The target was DNA primase.

Target sequence: MDATQFDLFVAEALTTERETDTVLGPDELYGLYTSWCLIHKAQPDAAGALFVALRERGIDPENCEMAMTGPAAADYILASAPSLI

Starting nanobody, numbered sequentially along its chain: QVQLQESGGGLVQAGGSLRLSCAASGRTRLIAMTAWFRQTPGKEREFVAAIIWFIDFTLYADSVKGRLTISRGNAKNTVSLQMNVLKPDDTAVYYCAAESFGSILGEAYWGQGTQVTVSS

Backbone model:
């Protein structure tokens, strides 16, 4: 998996503009990443590979200050809300 | 710590319209998604529509597409369900629900429901 996939994921699925007080932990970040991969018909890497790539880009999975956005966020929110659907 | 209050239910003739509202109060900045469900006695609760607050995304059950519209309301922290061309089959208690997301598990909040009755 080349670095271009992770660059696109960060650009399309993460934002610094927070409208909500929700927090992105490692599980939420990987879930969001897998939703992004499904939309792009891409094979997801293991969580460890994602987290290494995020740290290389200045994003700490254990203390992420970004919020989810884009179509991947919609897919993730719908998929992770089983109590409603 | 979110409270939801539905309004706008009532009795309407078939082919008519109703507008339901869901007002959220409390810690509303925790809300990621609001949805409408409906239930008739003896049946399972049915998903109707959902809207995500911080991105422009809506989703509808196939049974209501083209007739029902979910949107953010004019009042702050409200969501509306516009119901057009109503059928007797739309008769149900309509529930507003909200999902918040935290680092571990989201929490679901439910209103008490509002009755919609469509007469022939």
């Amino acid at each position: 998996m080349d670095a271009t996939q992770f660059d696109l994921f960060v650009a399309e699925a993460l934002t610094t503009e927070r409208e909500t007080d929700t927090v992105l932990g490692p599980d939420e970040l990987y879930g969001l990443y897998t939703s992004w991969c499904l939309i792009h018909k891409a094979q997801p890497d293991a969580a460890g590979a994602l987290f290494v790539a995020l740290r290389e880009r200045g994003i700490d999975p254990e203390n992420c200050e970004m919020a989810m956005t884009g179509p991947a966020a919609a897919d993730y929110i719908l998929a992770s809300a089983p109590s409603l659907i | 710590q979110v409270q939801l209050q539905e309004s706008g239910g009532g009795l309407v003739q078939a082919g008519g319209s109703l507008r339901l509202s869901c007002a959220a109060s409390g810690r509303t900045r925790l809300i990621a998604m609001t949805a409408w469900f409906r239930q008739t006695p003896g049946k399972e609760r049915e998903f109707v529509a959902a809207i995500i607050w911080f991105i422009d995304f809506t989703l509808y059950a196939d049974s209501v597409k083209g007739r029902l519209t979910i949107s953010r309301g004019n009042a702050k922290n409200t969501v509306s369900l516009q119901m057009n061309v109503l059928k007797p089959d739309d008769t149900a208690v309509y529930y507003c629900a909200a999902e918040s997301f935290g680092s571990i598990l989201g929490e679901a909040y439910w209103g008490q429901g509002t009755q919609v009755t469509v007469s022939s």

All structures and binding effects here were model predictions, so experiments might show something different.

## Variant 1

R29N/E99D was predicted to bind worse than the starting nanobody, which remained the template, meaning the best design so far. The substitutions removed a positive charge from CDR1 and shortened an acidic side chain in CDR3. Neither design could be placed reliably on the target, so no contacts were available to explain the difference.

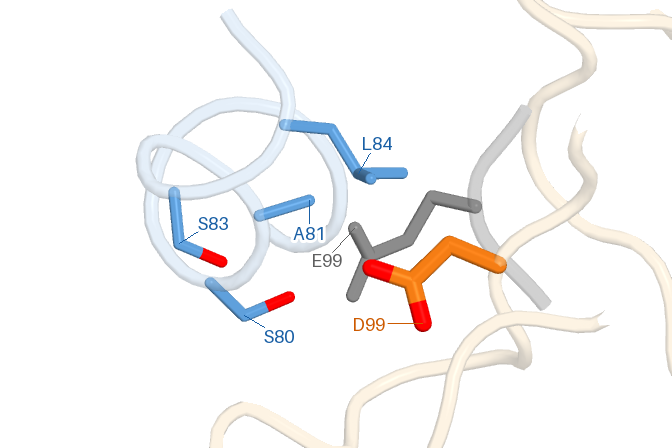
E99D is shown near the target's Ser80, Ala81 and Leu84, with the old side chain gray, the new one orange and target residues blue. Here and below, any dashes link polar atoms that lie close in one sampled model; a bond that most other predictions lack is treated as absent in the text.

## Variant 2

R29G/F101L came out behind the template in the prediction and was dropped. Binder Arg29 in CDR1 lost its side chain, and Phe101 in CDR3 became a smaller, aliphatic residue. The binding mode was still uncertain, leaving the cause open.

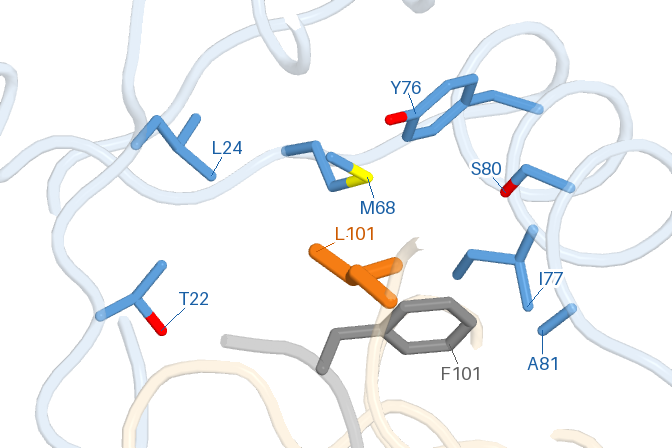
F101L is shown with the target's Thr22, Met68 and Ile77.

## Variant 3

I104G/G106F was predicted to boost binding and became the template. With these two CDR3 substitutions, the nanobody took up a well-defined position on the target. Its new Phe106 rested against the target's helical Tyr76, Ile77 and Ser80, while Gly104 only grazed the target's Glu28. An aromatic ring could plausibly bury this largely nonpolar patch as glycine could not, though removing the binder's Ile104 side chain may also have helped.

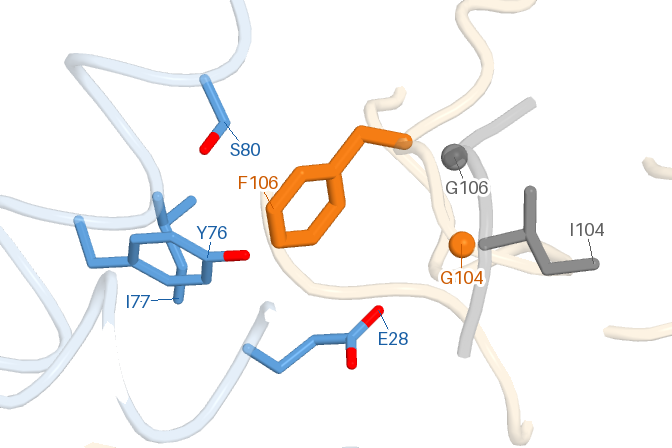
G106F and I104G are shown with the target's Glu28, Tyr76, Ile77 and Ser80.

## Variant 4

With L30R/A98N, predicted affinity fell, and the template was kept. Binder Leu30 in CDR1 had lain against the target's Asp21, and Ala98 in CDR3 had brushed the target's Leu84. Arginine might have paired with the aspartate, but the variant had no dependable placement. Both substitutions made nonpolar positions polar, and either could have been responsible.

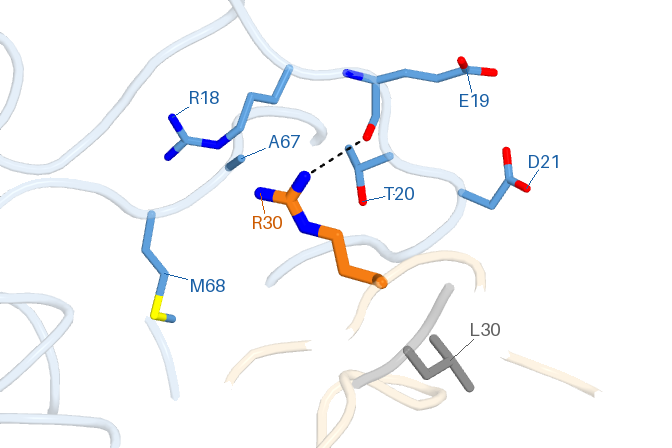
L30R is shown with the target's Glu19, Thr20 and Asp21.

## Variant 5

R29K/L59F was predicted to bind far worse and was discarded. Binder Arg29 had lain against the target's Asp21, forming both a salt bridge and a backbone-to-backbone hydrogen bond, while Leu59 in CDR2 touched the target's Leu78. Lysine preserved the charge, yet the binding mode became uncertain. The bulkier ring at binder position 59 may have fitted poorly, but it was not tested alone.

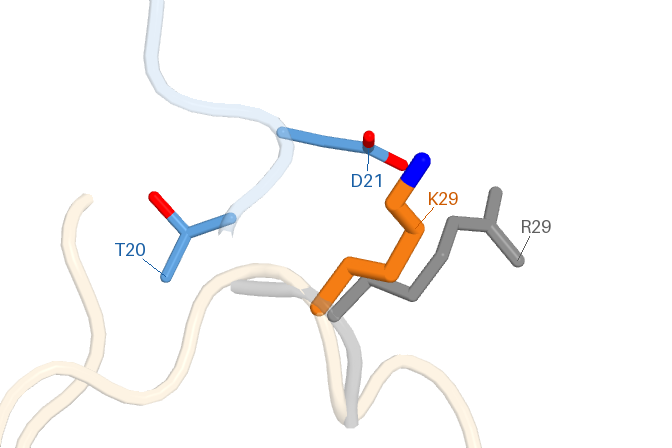
R29K is shown near the target's Thr20 and Asp21, with the variant laid onto the earlier design's pose.

## Variant 6

R29Y/I31H/A97M came out far behind in the prediction, so the template stood. Besides replacing the arginine paired with the target's Asp21, it altered two marginal contacts: binder Ile31 in CDR1 with target Thr20, and binder Ala97 in CDR3 with target Leu84. No clear interface remained. The new side chains may have crowded the loops, although the contacts could not single out a cause.

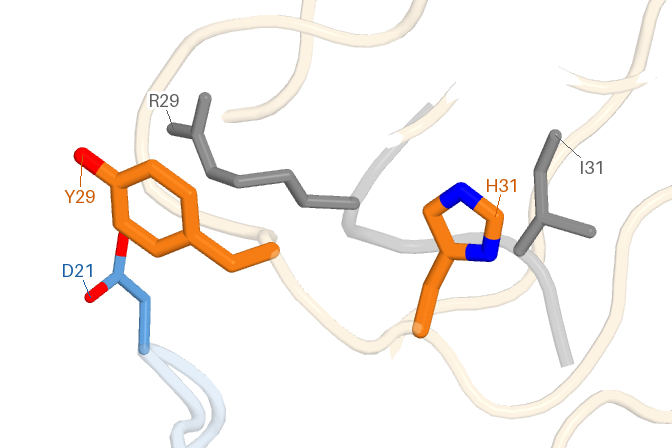
R29Y and I31H are shown with the target's Asp21.

## Variant 7

Predicted affinity fell sharply with R29G/F54P, and neither substitution was kept. Glycine gave up the salt bridge to the target's Asp21, though it could in principle retain the backbone hydrogen bond. Binder Phe54 in CDR2 had reached across the target's Glu19, Thr20, Met68 and Ile77. Proline offered much less surface and restricted the backbone, which may explain why the variant lacked a reliable pose.

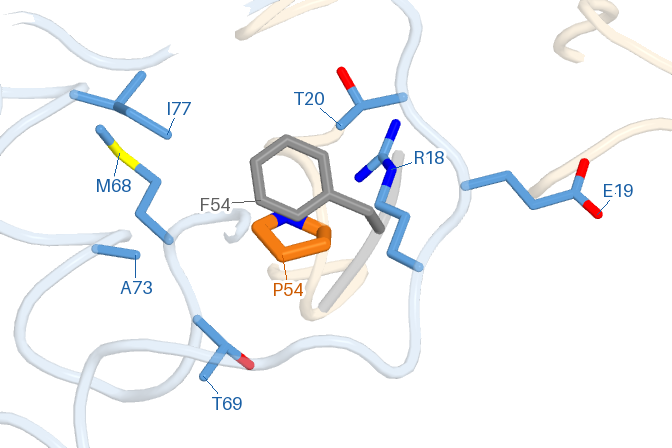
F54P is shown with the target's Glu19, Thr20, Met68 and Ile77.

## Variant 8

F57E/E99L was predicted to diminish binding greatly and was set aside. Binder Phe57 in CDR2 had covered the target's Ala74 and Leu78, while binder Glu99 lay against the target's Ala81 and hydrogen-bonded to its backbone. The variant could not be positioned with confidence. Putting a carboxylate against two nonpolar residues was a plausible cost, but this pairing did not reveal what leucine did at position 99.

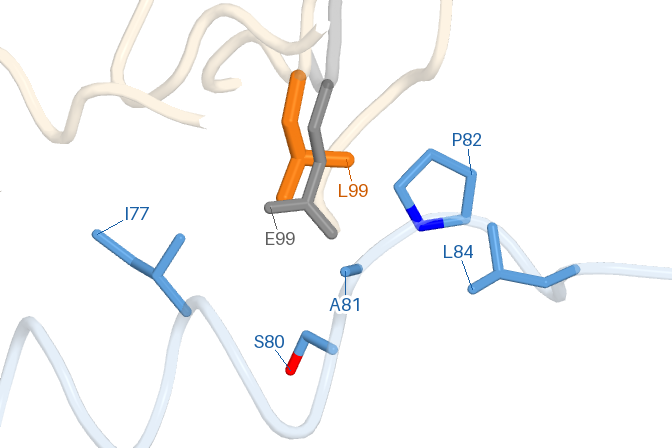
E99L is shown with the target's Ser80, Ala81 and Leu84.

## Variant 9

F57I/F106W came out behind in the prediction, leaving the template unchanged. Binder Ile57 scarcely reached the target's Ala74 and had no contact with Leu78. Binder Trp106 kept the target's Ile77 but traded Tyr76 and Ser80 for Ala81 and Pro82.

Elsewhere, binder Phe101 gained a contact with target Glu28, but binder Met33 lost target Leu78, and binder Ile55 lost target Thr69 and Ala73. The smaller residue at 57 and the larger ring at 106 appeared together to have shifted the fit along the helix.

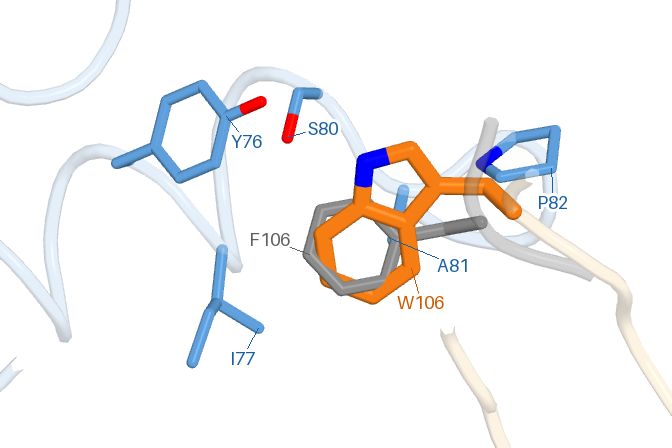
F106W is shown with the target's Tyr76, Ile77, Ser80, Ala81 and Pro82.

## Variant 10

L30M/F54L was predicted to bind much worse and was not carried forward. Methionine replaced the binder leucine beside the target's Asp21, and leucine replaced the ring spanning the target's Glu19, Thr20, Met68 and Ile77. Although both positions stayed hydrophobic, the placement became unreliable. As with F54P, this suggested a need for phenylalanine's broad, flat shape, though L30M may have contributed.

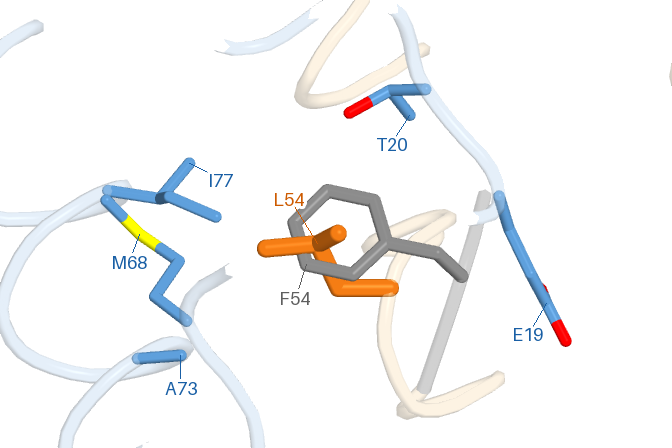
F54L is shown with the target's Glu19, Thr20, Met68 and Ile77, with the variant laid onto the earlier design's pose.

## Variant 11

Predicted affinity rose with I55V/E99L, which became the template. In CDR2, binder Ile55 had contacted the target's Thr69, Ala73 and Ala74, whereas the shorter valine sat against Thr69 and Gly70. Binder Leu99 gave up glutamate's hydrogen bond but kept the contact with the target's Ala81 and added Leu84.

A nonpolar side chain plausibly suited that pair of nonpolar residues, though the gain could not be divided between the substitutions. The return of E99L here also made F57E the likelier liability in variant 8.

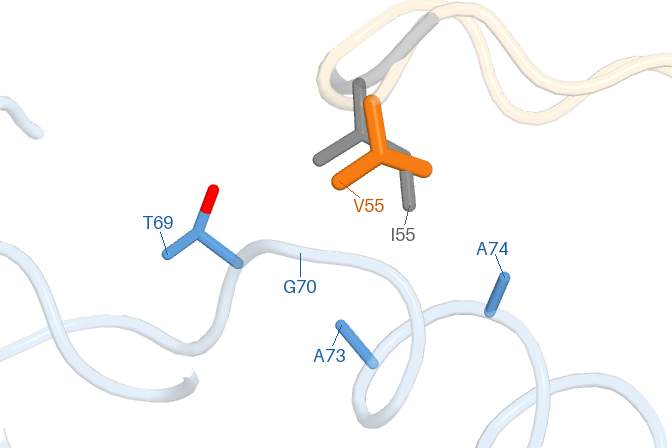
I55V is shown with the target's Thr69, Gly70, Ala73 and Ala74.

## Variant 12

R29G/A32L/F101L came out far ahead in the prediction and took over as the template. In CDR1, binder Ala32 had touched only the target's Ile77, while leucine also reached Thr20 and Met68. Binder Gly29 lost the salt bridge to target Asp21 but preserved the backbone hydrogen bond. Binder Leu101 stayed against target Thr22, lost Met68, and gained a hydrogen bond from its own backbone to Thr22.

Leu32 may have filled a gap between the target's loops and helix. R29G/F101L had been unfavorable in variant 2, but the template had changed since then, so A32L could not take sole credit. The salt bridge, at least, was dispensable in this setting.

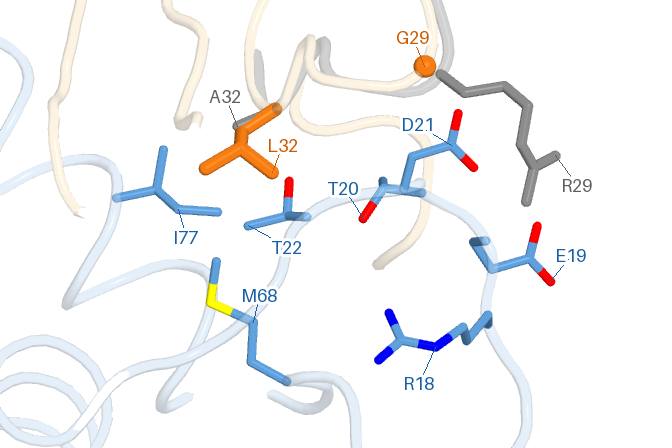
R29G and A32L are shown with the target's Thr20, Asp21, Met68 and Ile77.

## Variant 13

F57Y/A98L was predicted to diminish binding severely, and the template was retained. Tyrosine added a hydroxyl to the binder ring lying on the target's Ala74 and Leu78, and leucine enlarged a binder residue that only skimmed the target's Leu84. The pose was no longer well defined. A poorly accommodated hydroxyl or crowding at the base of CDR3 could each have accounted for this.

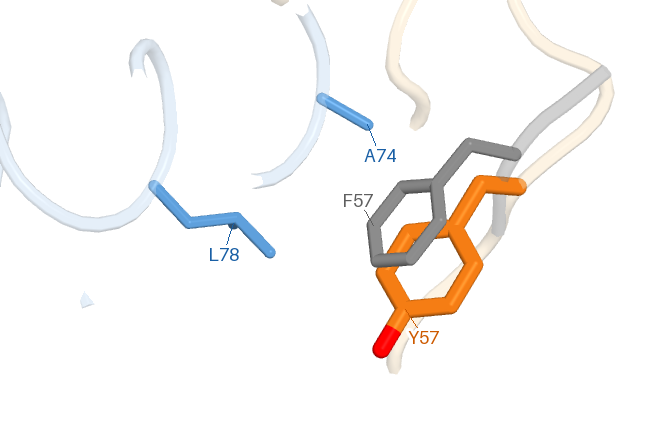
F57Y is shown with the target's Ala74 and Leu78.

## Variant 14

I52L/F57R/L59I was predicted to bind far worse and was dropped. Within CDR2, binder Leu52 kept the target's Ala74 and Ile77 and added Leu78, and binder Ile59 met Leu78 more fully than leucine had. Binder Arg57 reached only the target's Ala74.

Beyond those positions, the backbone hydrogen bond between binder Gly29 and target Asp21 disappeared, binder Trp53 lost target Glu19, and binder Phe54 lost target Ile77. The local gains seemed to have come with a poorer overall fit, perhaps because arginine could not stand in for the nonpolar ring.

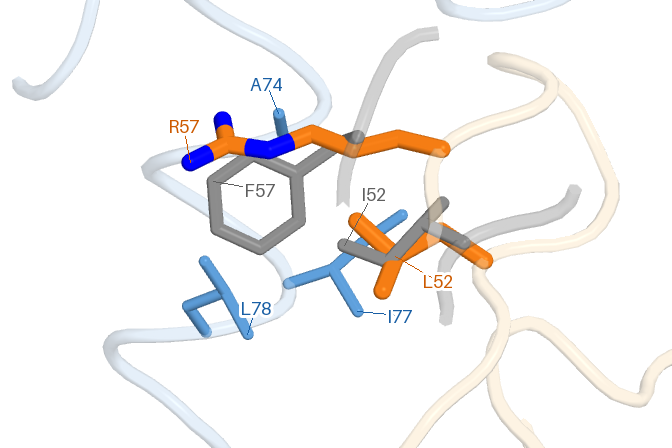
I52L and F57R are shown with the target's Ala74, Ile77 and Leu78.

## Variant 15

With L30R/L32N, predicted affinity fell steeply, so the template stayed. Binder Leu30 had rested on the target's Asp21, and Leu32 had nestled among the target's Thr20, Met68 and Ile77. The variant had no trustworthy placement. Asparagine would be costly to bury in that mostly nonpolar site, but L30R had also accompanied a predicted loss in variant 4.

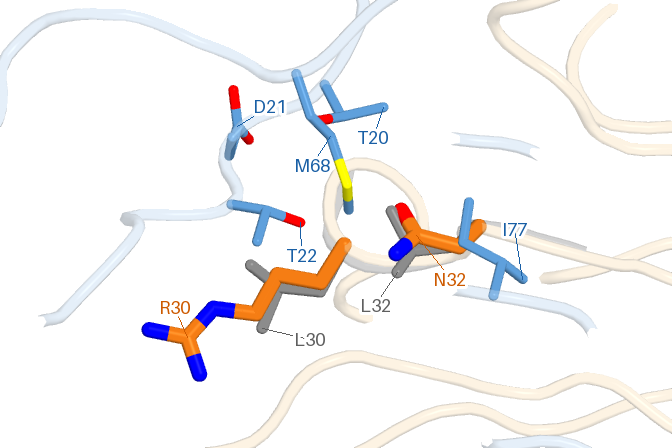
L32N and L30R are shown with the target's Thr20, Asp21, Met68 and Ile77, with the variant laid onto the earlier design's pose.

## Variant 16

L30I/M33D came out well behind in the prediction and was discarded. Isoleucine moved the branch point of the binder side chain next to the target's Asp21. Aspartate replaced binder Met33, a CDR1 residue that had covered the target's Ile77 and Leu78. The binding mode became uncertain, plausibly because a charge now faced a hydrophobic helix surface, although L30I could not be excluded.

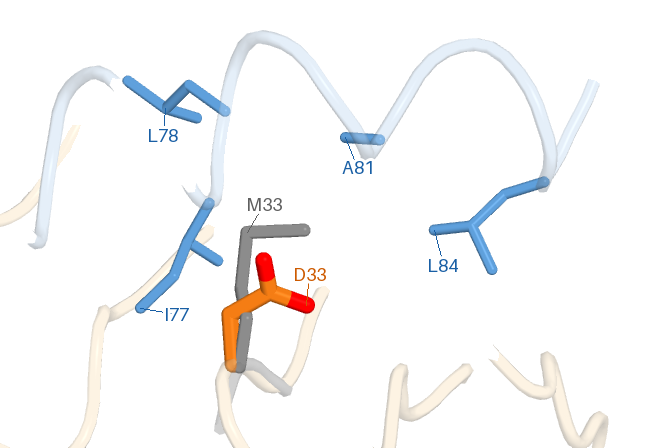
M33D is shown with the target's Ile77 and Leu78, with the variant laid onto the earlier design's pose.

## Variant 17

L32F/F54Y/G104I was predicted to bind much worse and was not adopted. Binder Leu32 and Phe54 had shared the target's Thr20, Met68 and Ile77, so enlarging both may have overfilled that site. Isoleucine also restored bulk at binder position 104, where glycine had lightly touched the target's Glu28. With no reliable pose, these possibilities could not be separated.

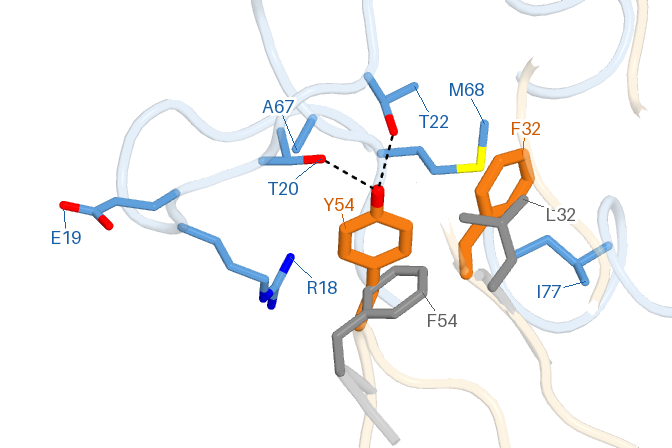
F54Y and L32F are shown with the target's Glu19, Thr20, Met68 and Ile77.

## What the predictions favored

The best design was variant 12, which carried R29G/A32L/I55V/E99L/F101L/I104G/G106F. It had a confidently modelled interface and was predicted to bind far better than the starting nanobody.

Final sequence: QVQLQESGGGLVQAGGSLRLSCAASGRTGLILMTAWFRQTPGKEREFVAAIIWFVDFTLYADSVKGRLTISRGNAKNTVSLQMNVLKPDDTAVYYCAALSLGSGLFEAYWGQGTQVTVSS

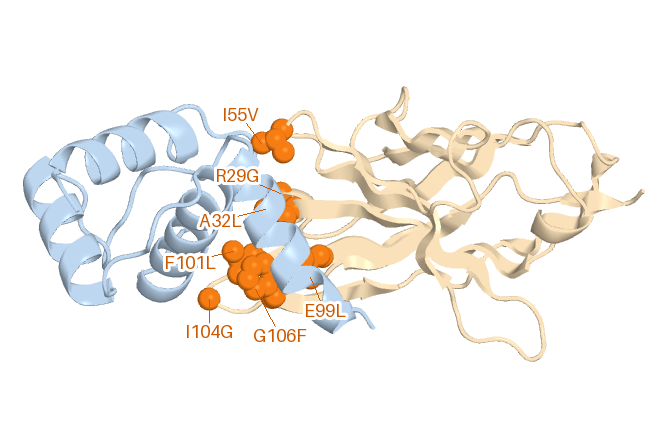
The whole final complex is shown with the target pale blue, the binder pale orange and the side chains that differ from the start as orange spheres.

The predictions favored a closely fitted hydrophobic surface along the target's helix around Ile77. Binder Met33, Ile52 and Phe57 together covered target Ala74, Ile77 and Leu78. Binder Phe106 met target Tyr76 and Ser80, binder Leu99 met target Ala81 and Leu84, and framework Trp110 also lay on Leu84. Where the target's Thr20 and Met68 approached Ile77, the favored binder pair was Leu32 and Phe54.

Along the target's loops, the preferred polar contacts used the binder's backbone, joining Gly29 to target Asp21 and Leu101 to target Thr22, with no need for the Arg29 salt bridge. Nonpolar or aromatic side chains completed this edge: binder Leu30 on target Asp21, Trp53 on target Glu19, and the small Val55 on target Thr69 and Gly70.

The predictions argued against polar or charged residues at binder positions 32, 33 and 57, and against extra bulk at 32, 54, 104 and 106. Every variant that replaced binder Leu30, Phe54, Phe57 or Ala98 came out behind, even when the replacement was chemically similar. Since substitutions were always tested in combination, these preferences remained inferences, strongest where several variants agreed.